# Side-chain swaps in a nanobody against a putative signal transducing protein

The target was a putative signal transducing protein from Alphaproteobacteria, possibly just one domain of it.

Target sequence: MEELLRTNDVVALGYMSGLLDQAGILNMVADNQVSAIEGSIGAFPRRLMVAGDALAAARALLADAGMGEYLPELPD

Starting nanobody, numbered sequentially along the chain: QVQLQESGGGLVQAGGSLRLSCAASGRTFNIVAMGWYRQAPGKERELVATIFKSGVTYYADSVRGRFTIARDNAKNTVYLQMNSLNPEDTAVYYCNAVEVNPPRFSFYSYWGQGTQVTVSS

Predicted structure:
Amino acid sequence: MEELLRTNDVVALGYMSGLLDQAGILNMVADNQVSAIEGSIGAFPRRLMVAGDALAAARALLADAGMGEYLPELPD
Amino acid sequence: QVQLQESGGGLVQAGGSLRLSCAASGRTFNIVAMGWYRQAPGKERELVATIFKSGVTYYADSVRGRFTIARDNAKNTVYLQMNSLNPEDTAVYYCNAVEVNPPRFSFYSYWGQGTQVTVSS
């Protein structure tokens, strides 16, 4: 499993994960628990994970679905 | 509403080829993915191949290199070229289309009626 994106936007995260499910792309949401004392505001970003061979497909699907703003930029 | 019509299934001997077609009609503007799933008796439905609006394709490992999904640019039709078929490919093949509504953070899947593919040894 490799990281597709990170976000604190739980509504968008659920939508993107569900959309990947509908397209047959295996995915999971992982928490990054760096600190247990942080308050609810500024909560840890969640990671949307996919298989490494599905990264390109997942990016294309989410971009086509209007979720491009959540995708990390690719190198040059 | 979106309607999906499959065709092209049938009986073929192992090592043979078939080409499936799926035509989409109706309100298709927001379709972002079309593809094929299959279900063999006693097994769960599994992804075979998907083609996205951008043209990117994605295949299950079991069919990679043998199957090719393509889209006809002039219409909302996708094709699945199935080569080097073996008996384990025997299943009902279902066309699938995914519609999105990004402002409402919603999506919906449409399914065809299915077409039988039988590969004899």

All structures and binding effects described here came from computation, not experiment.

## S54G/S106Y

Predicted binding was far weaker with S54G/S106Y than with the starting design, the first template. Both serines had made backbone hydrogen bonds, S54 in CDR2 to target D64 and S106 in CDR3 to target Y15. The variant could not be placed reliably, leaving the cause unclear.

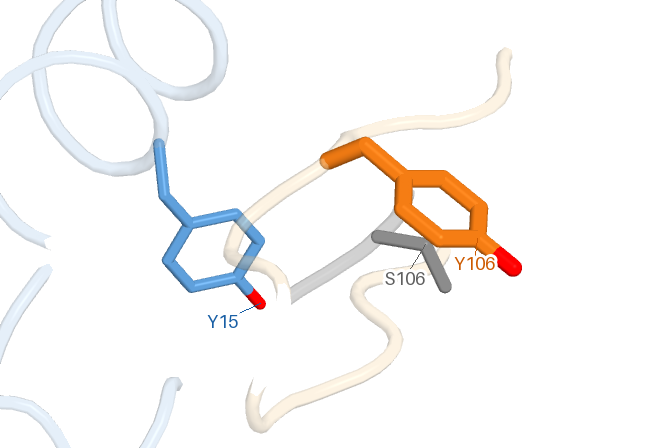
S106Y near target Y15, laid onto the template's pose, with the old side chain gray, the new one orange and target residues blue. Only one of the repeated predictions is pictured each time, with dashes for its possible hydrogen bonds; a bond that most other predictions lack is treated as absent in the text.

## Y58S/S109D

Y58S/S109D was predicted to be harmless, with no clear gain, and the template stayed. In CDR2, serine gave up the tyrosine's contacts with target I25, A54 and A57. In CDR3, D109 still touched target Q22 but lost the hydrogen bond. New contacts, including a salt bridge from binder R104 to target E69, may have compensated.

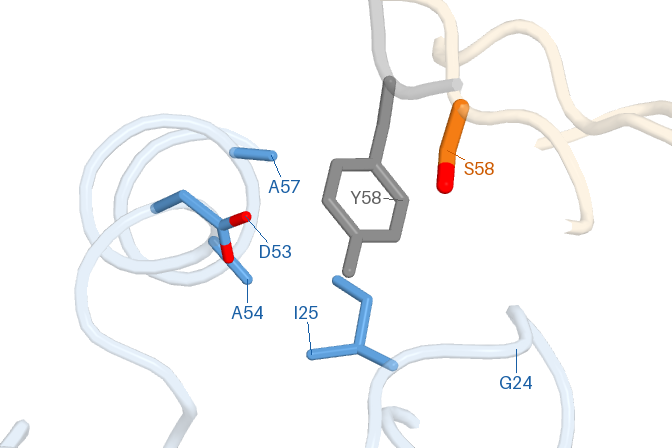
Y58S with target I25, A54 and A57.

## N101S/P102G

The predicted effect of N101S/P102G in CDR3 was negative. N101 had only grazed target Y15, while P102 had rested against target A65. No dependable pose emerged, though trading rigid proline for glycine may have loosened the loop.

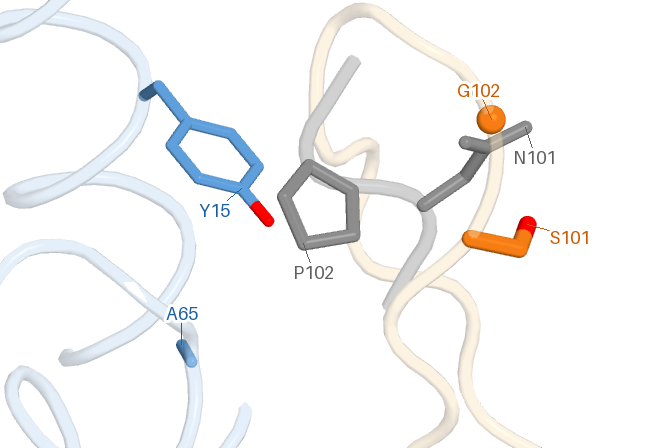
N101S/P102G near target Y15 and A65, laid onto the template's pose.

## V32N/F105G/F107Y

V32N/F105G/F107Y was predicted to be harmful. In CDR1, polar N32 only brushed target L61 and D64, where valine had fitted closely. In CDR3, Y107 kept the phenylalanine's contacts, but G105 replaced a ring covering target V11, A12 and Y15 with a backbone hydrogen bond to Y15. Lost nonpolar contact plausibly outweighed the new interactions of binder R104.

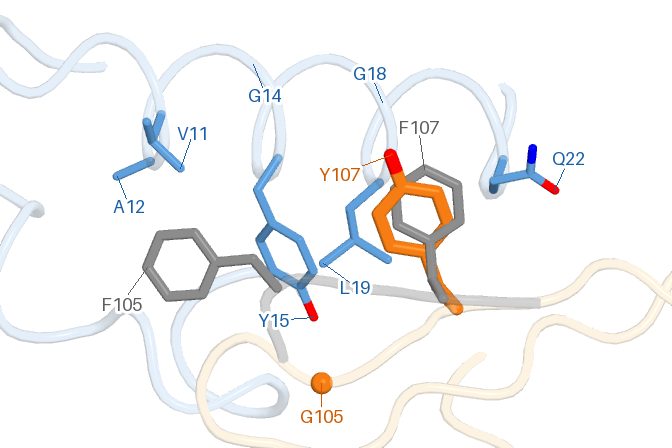
F105G/F107Y with target V11, A12, Y15, L19 and Q22.

## F52I/S54T/S106N

Predicted binding was stronger with F52I/S54T/S106N, which became the template. In CDR2, I52 kept the phenylalanine's contacts with target A57 and L61 and added A60, suggesting that a branched aliphatic side chain suited this nonpolar helix face. T54 and N106 only skimmed the target, while binder F105 gained target M67. No single swap could be credited.

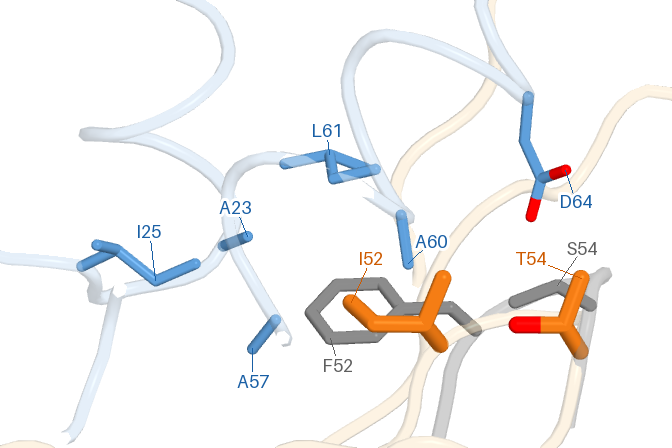
F52I/S54T with target A57, A60, L61 and D64.

## A33I/Y58Q

A33I/Y58Q was predicted to be helpful and was carried forward as the template. In CDR1, alanine had hardly reached target A23 and L61, whereas isoleucine nestled against both and Q22, apparently filling spare room. Q58 kept target I25 but released D53 and A54. Binder N30 and R104 also gained hydrogen bonds to the target backbone, at D64 and G66 respectively.

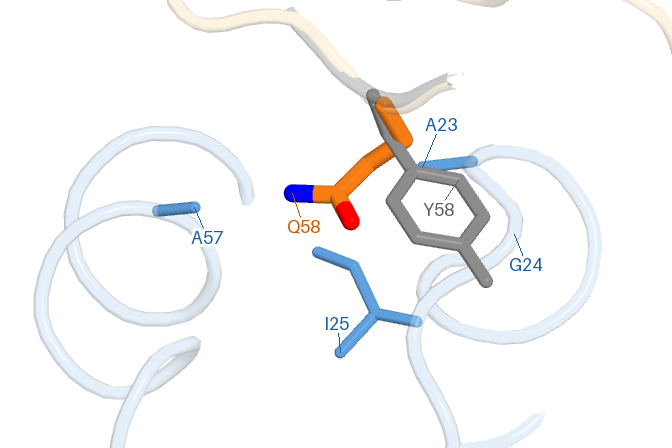
Y58Q with target I25 and A57, the old binder laid onto the new pose.

## N30P/F107L

N30P/F107L weakened predicted binding. Proline, which has no hydrogen-bond donor, lost the CDR1 link to target D64. L107 still met target Y15, G18 and L19 but not Q22, perhaps covering less of that helix than a flat ring could.

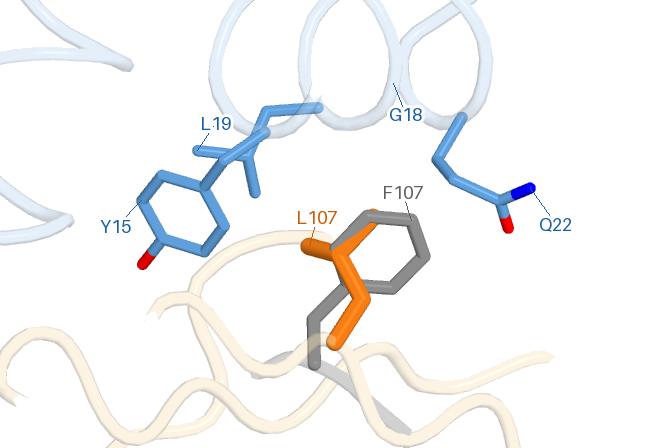
F107L with target Y15, G18, L19 and Q22.

## N30V/V100F/F107L

The predicted effect of N30V/V100F/F107L was strongly negative. V30 lost the hydrogen bond to target D64. In CDR3, F100 lay against target A65 and G66, where valine had made only light contact, but L107 retained just target L19. The added bulk may have displaced the loop, since binder F105 also lost target V11.

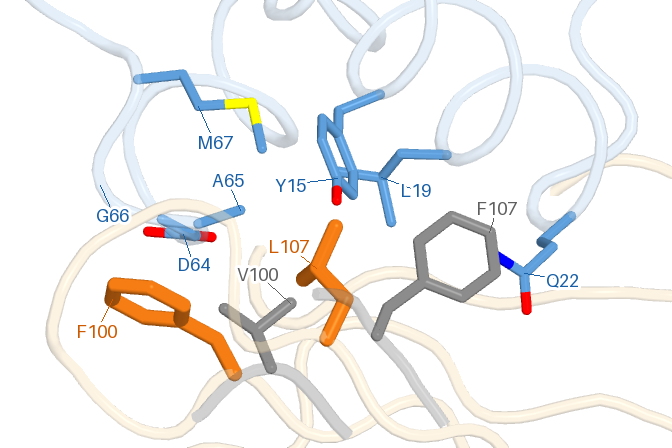
V100F/F107L with target Y15, L19, Q22, A65 and G66.

## V32T/I33L/F107M

V32T/I33L/F107M was predicted to be very harmful. T32 moved from target L61 and D64 to A65, and L33 also let go of L61. Flexible M107, like leucine, missed target Q22. Nonpolar contact thus thinned in both CDR1 and CDR3, a likely source of the decline.

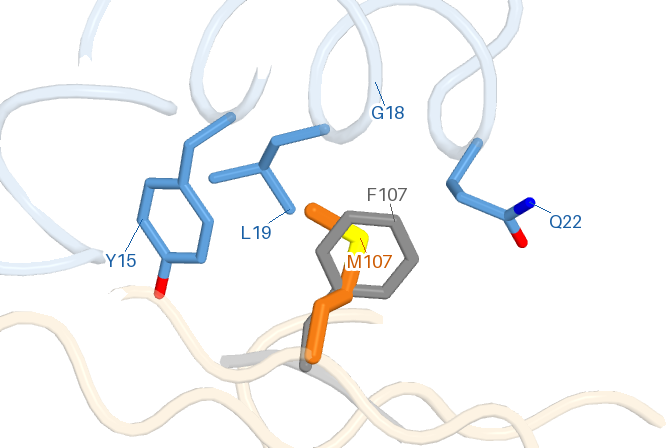
F107M with target Y15, G18, L19 and Q22.

## I33F/I52L/N101D

Predicted binding became much weaker with I33F/I52L/N101D. F33 touched the same target residues as isoleucine, L52 traded target A60 for A57, and position 101 stayed clear of the target. These small shifts hardly explained the drop, although binder N30 and R104 lost their hydrogen bonds to the target backbone.

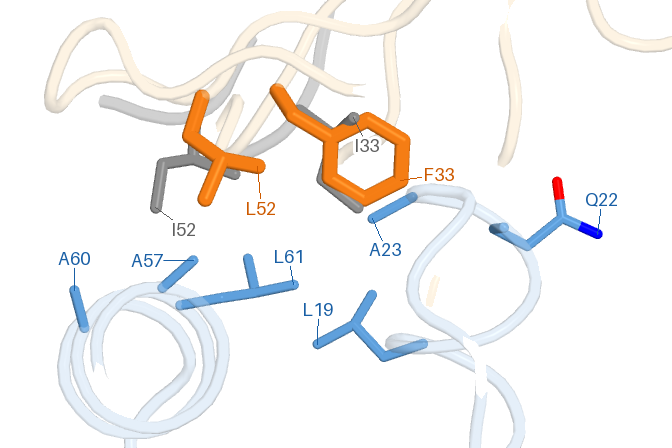
I33F/I52L with target Q22, A23, A57, A60 and L61.

## I33L/V98F

I33L/V98F had a large negative predicted effect. Leucine again lost target L61, suggesting that isoleucine's shape mattered beyond its size. In CDR3, F98 added target L19 to valine's contact with Q22, but binder R104, F105 and N106 each lost an interaction, as though the ring had nudged the loop.

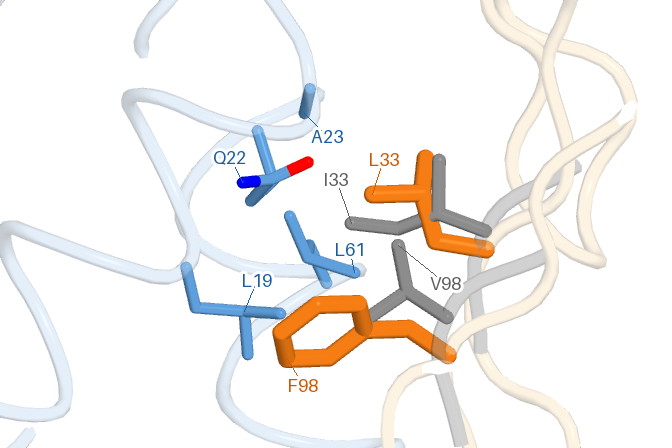
I33L/V98F with target L19, Q22, A23 and L61.

## T50S/K53E

T50S/K53E in CDR2 was predicted to be highly harmful. T50 had touched target A23 and hydrogen-bonded to its backbone, while K53 had lain against target D64. The variant's pose was uncertain, but serine lacks threonine's methyl group, and glutamate could repel D64.

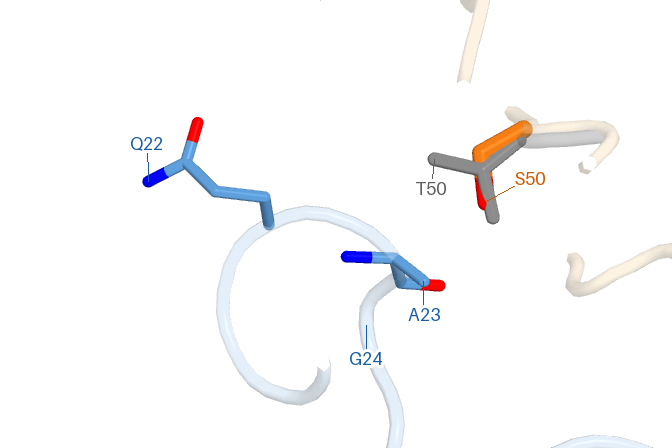
T50S near target Q22, A23 and G24, laid onto the template's pose.

## N30P/I33R

With N30P/I33R, predicted binding was far weaker. No trustworthy pose was found. Proline could not donate N30's hydrogen bond to target D64, and arginine's long, charged side chain probably fitted poorly where I33 had sat against target A23 and L61.

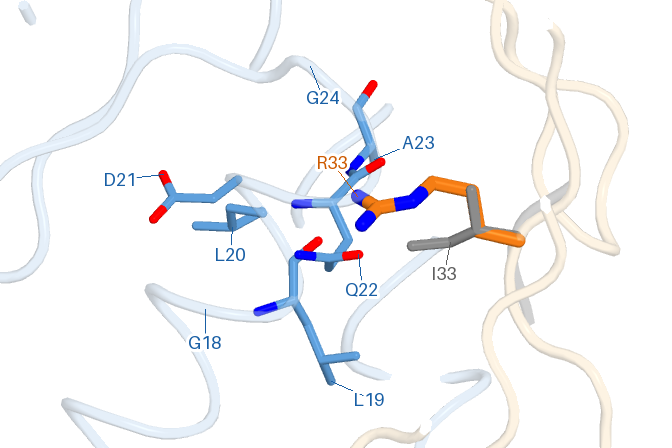
I33R near target L19, Q22 and A23, laid onto the template's pose.

## K53R/P103R

The predicted effect of K53R/P103R was positive, making this variant the template. Lysine had simply rested against target D64, whereas R53 added a salt bridge and a hydrogen bond to its backbone, as arginine's several donors allow. Binder N30 and V32 lost their hold on D64, and V32 on target L61. Position 103 in CDR3 made no lasting contact before or after, so R53 was the likelier contributor, though it was not tested alone.

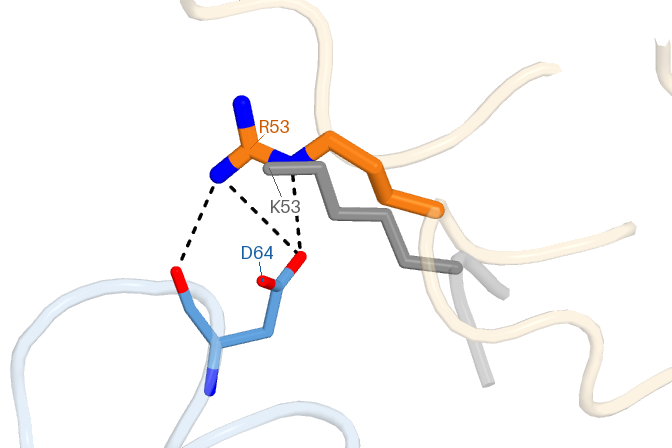
K53R with target D64.

## V100L/F105G/N106G

V100L/F105G/N106G was predicted to be severely harmful. L100 added target A65 to L19, but G105 abandoned the ring's patch on target V11, A12, Y15 and M67. Like G106, it only grazed Y15. The pose shifted and binder R53 lost its hydrogen bond to the target backbone, consistent with an unanchored, more flexible CDR3.

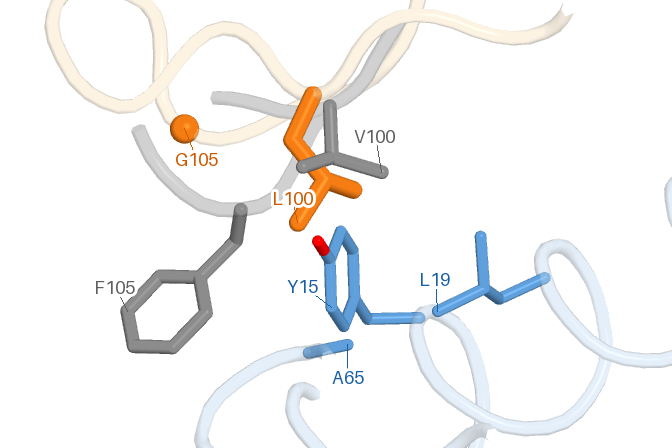
V100L/F105G with target Y15, L19 and A65, the old binder laid onto the new pose.

## V32D/I33L/F105Y

V32D/I33L/F105Y left predicted binding much weaker, without a reliable pose. It put a negative charge where V32 had touched target A65, next to acidic D64, and a hydroxyl on the ring covering target V11, A12, Y15 and M67. Either change, or leucine's different shape at 33, could have been responsible.

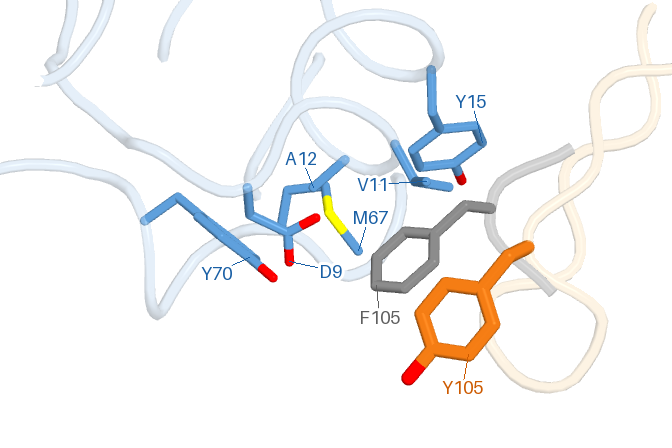
F105Y near target V11, A12, Y15 and M67, laid onto the template's pose.

## What the predictions favored

The best design carried A33I/F52I/K53R/S54T/Y58Q/P103R/S106N. Its predicted binding was far stronger than the starting nanobody's, and its interface was modelled with confidence.

Final sequence: QVQLQESGGGLVQAGGSLRLSCAASGRTFNIVIMGWYRQAPGKERELVATIIRTGVTQYADSVRGRFTIARDNAKNTVYLQMNSLNPEDTAVYYCNAVEVNPRRFNFYSYWGQGTQVTVSS

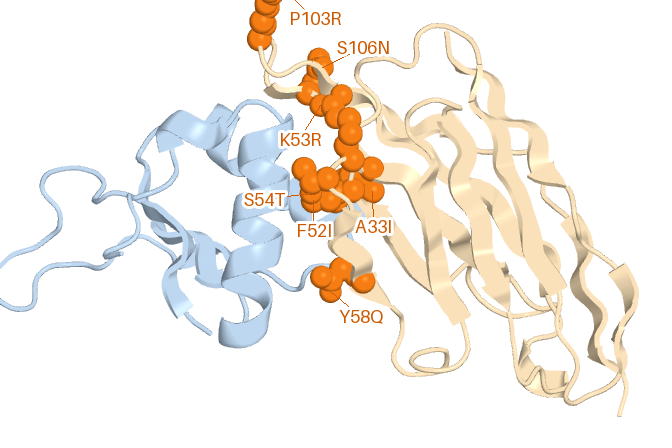
The final complex, with the target pale blue, the binder pale orange and side chains that differ from the start as orange spheres.

The predictions favored branched nonpolar side chains around target A23, A60 and L61, supplied by binder I33 and I52. Along the target helix from V11 to Q22, they favored phenylalanines at binder 105 and 107, with compact valines at 98 and 100. Polar support came from binder R53 pairing with target D64, T50 bonding to the backbone of target A23, and S109 bonding to target Q22. Binder position 58 did not need an aromatic ring.

Changes to avoid, by these predictions, included acidic residues near target D64, glycines in CDR3, larger side chains at binder 98 or 100, and replacements for I33, F105 or F107. Because every variant combined swaps, these preferences remained inferences from recurring patterns and modelled contacts.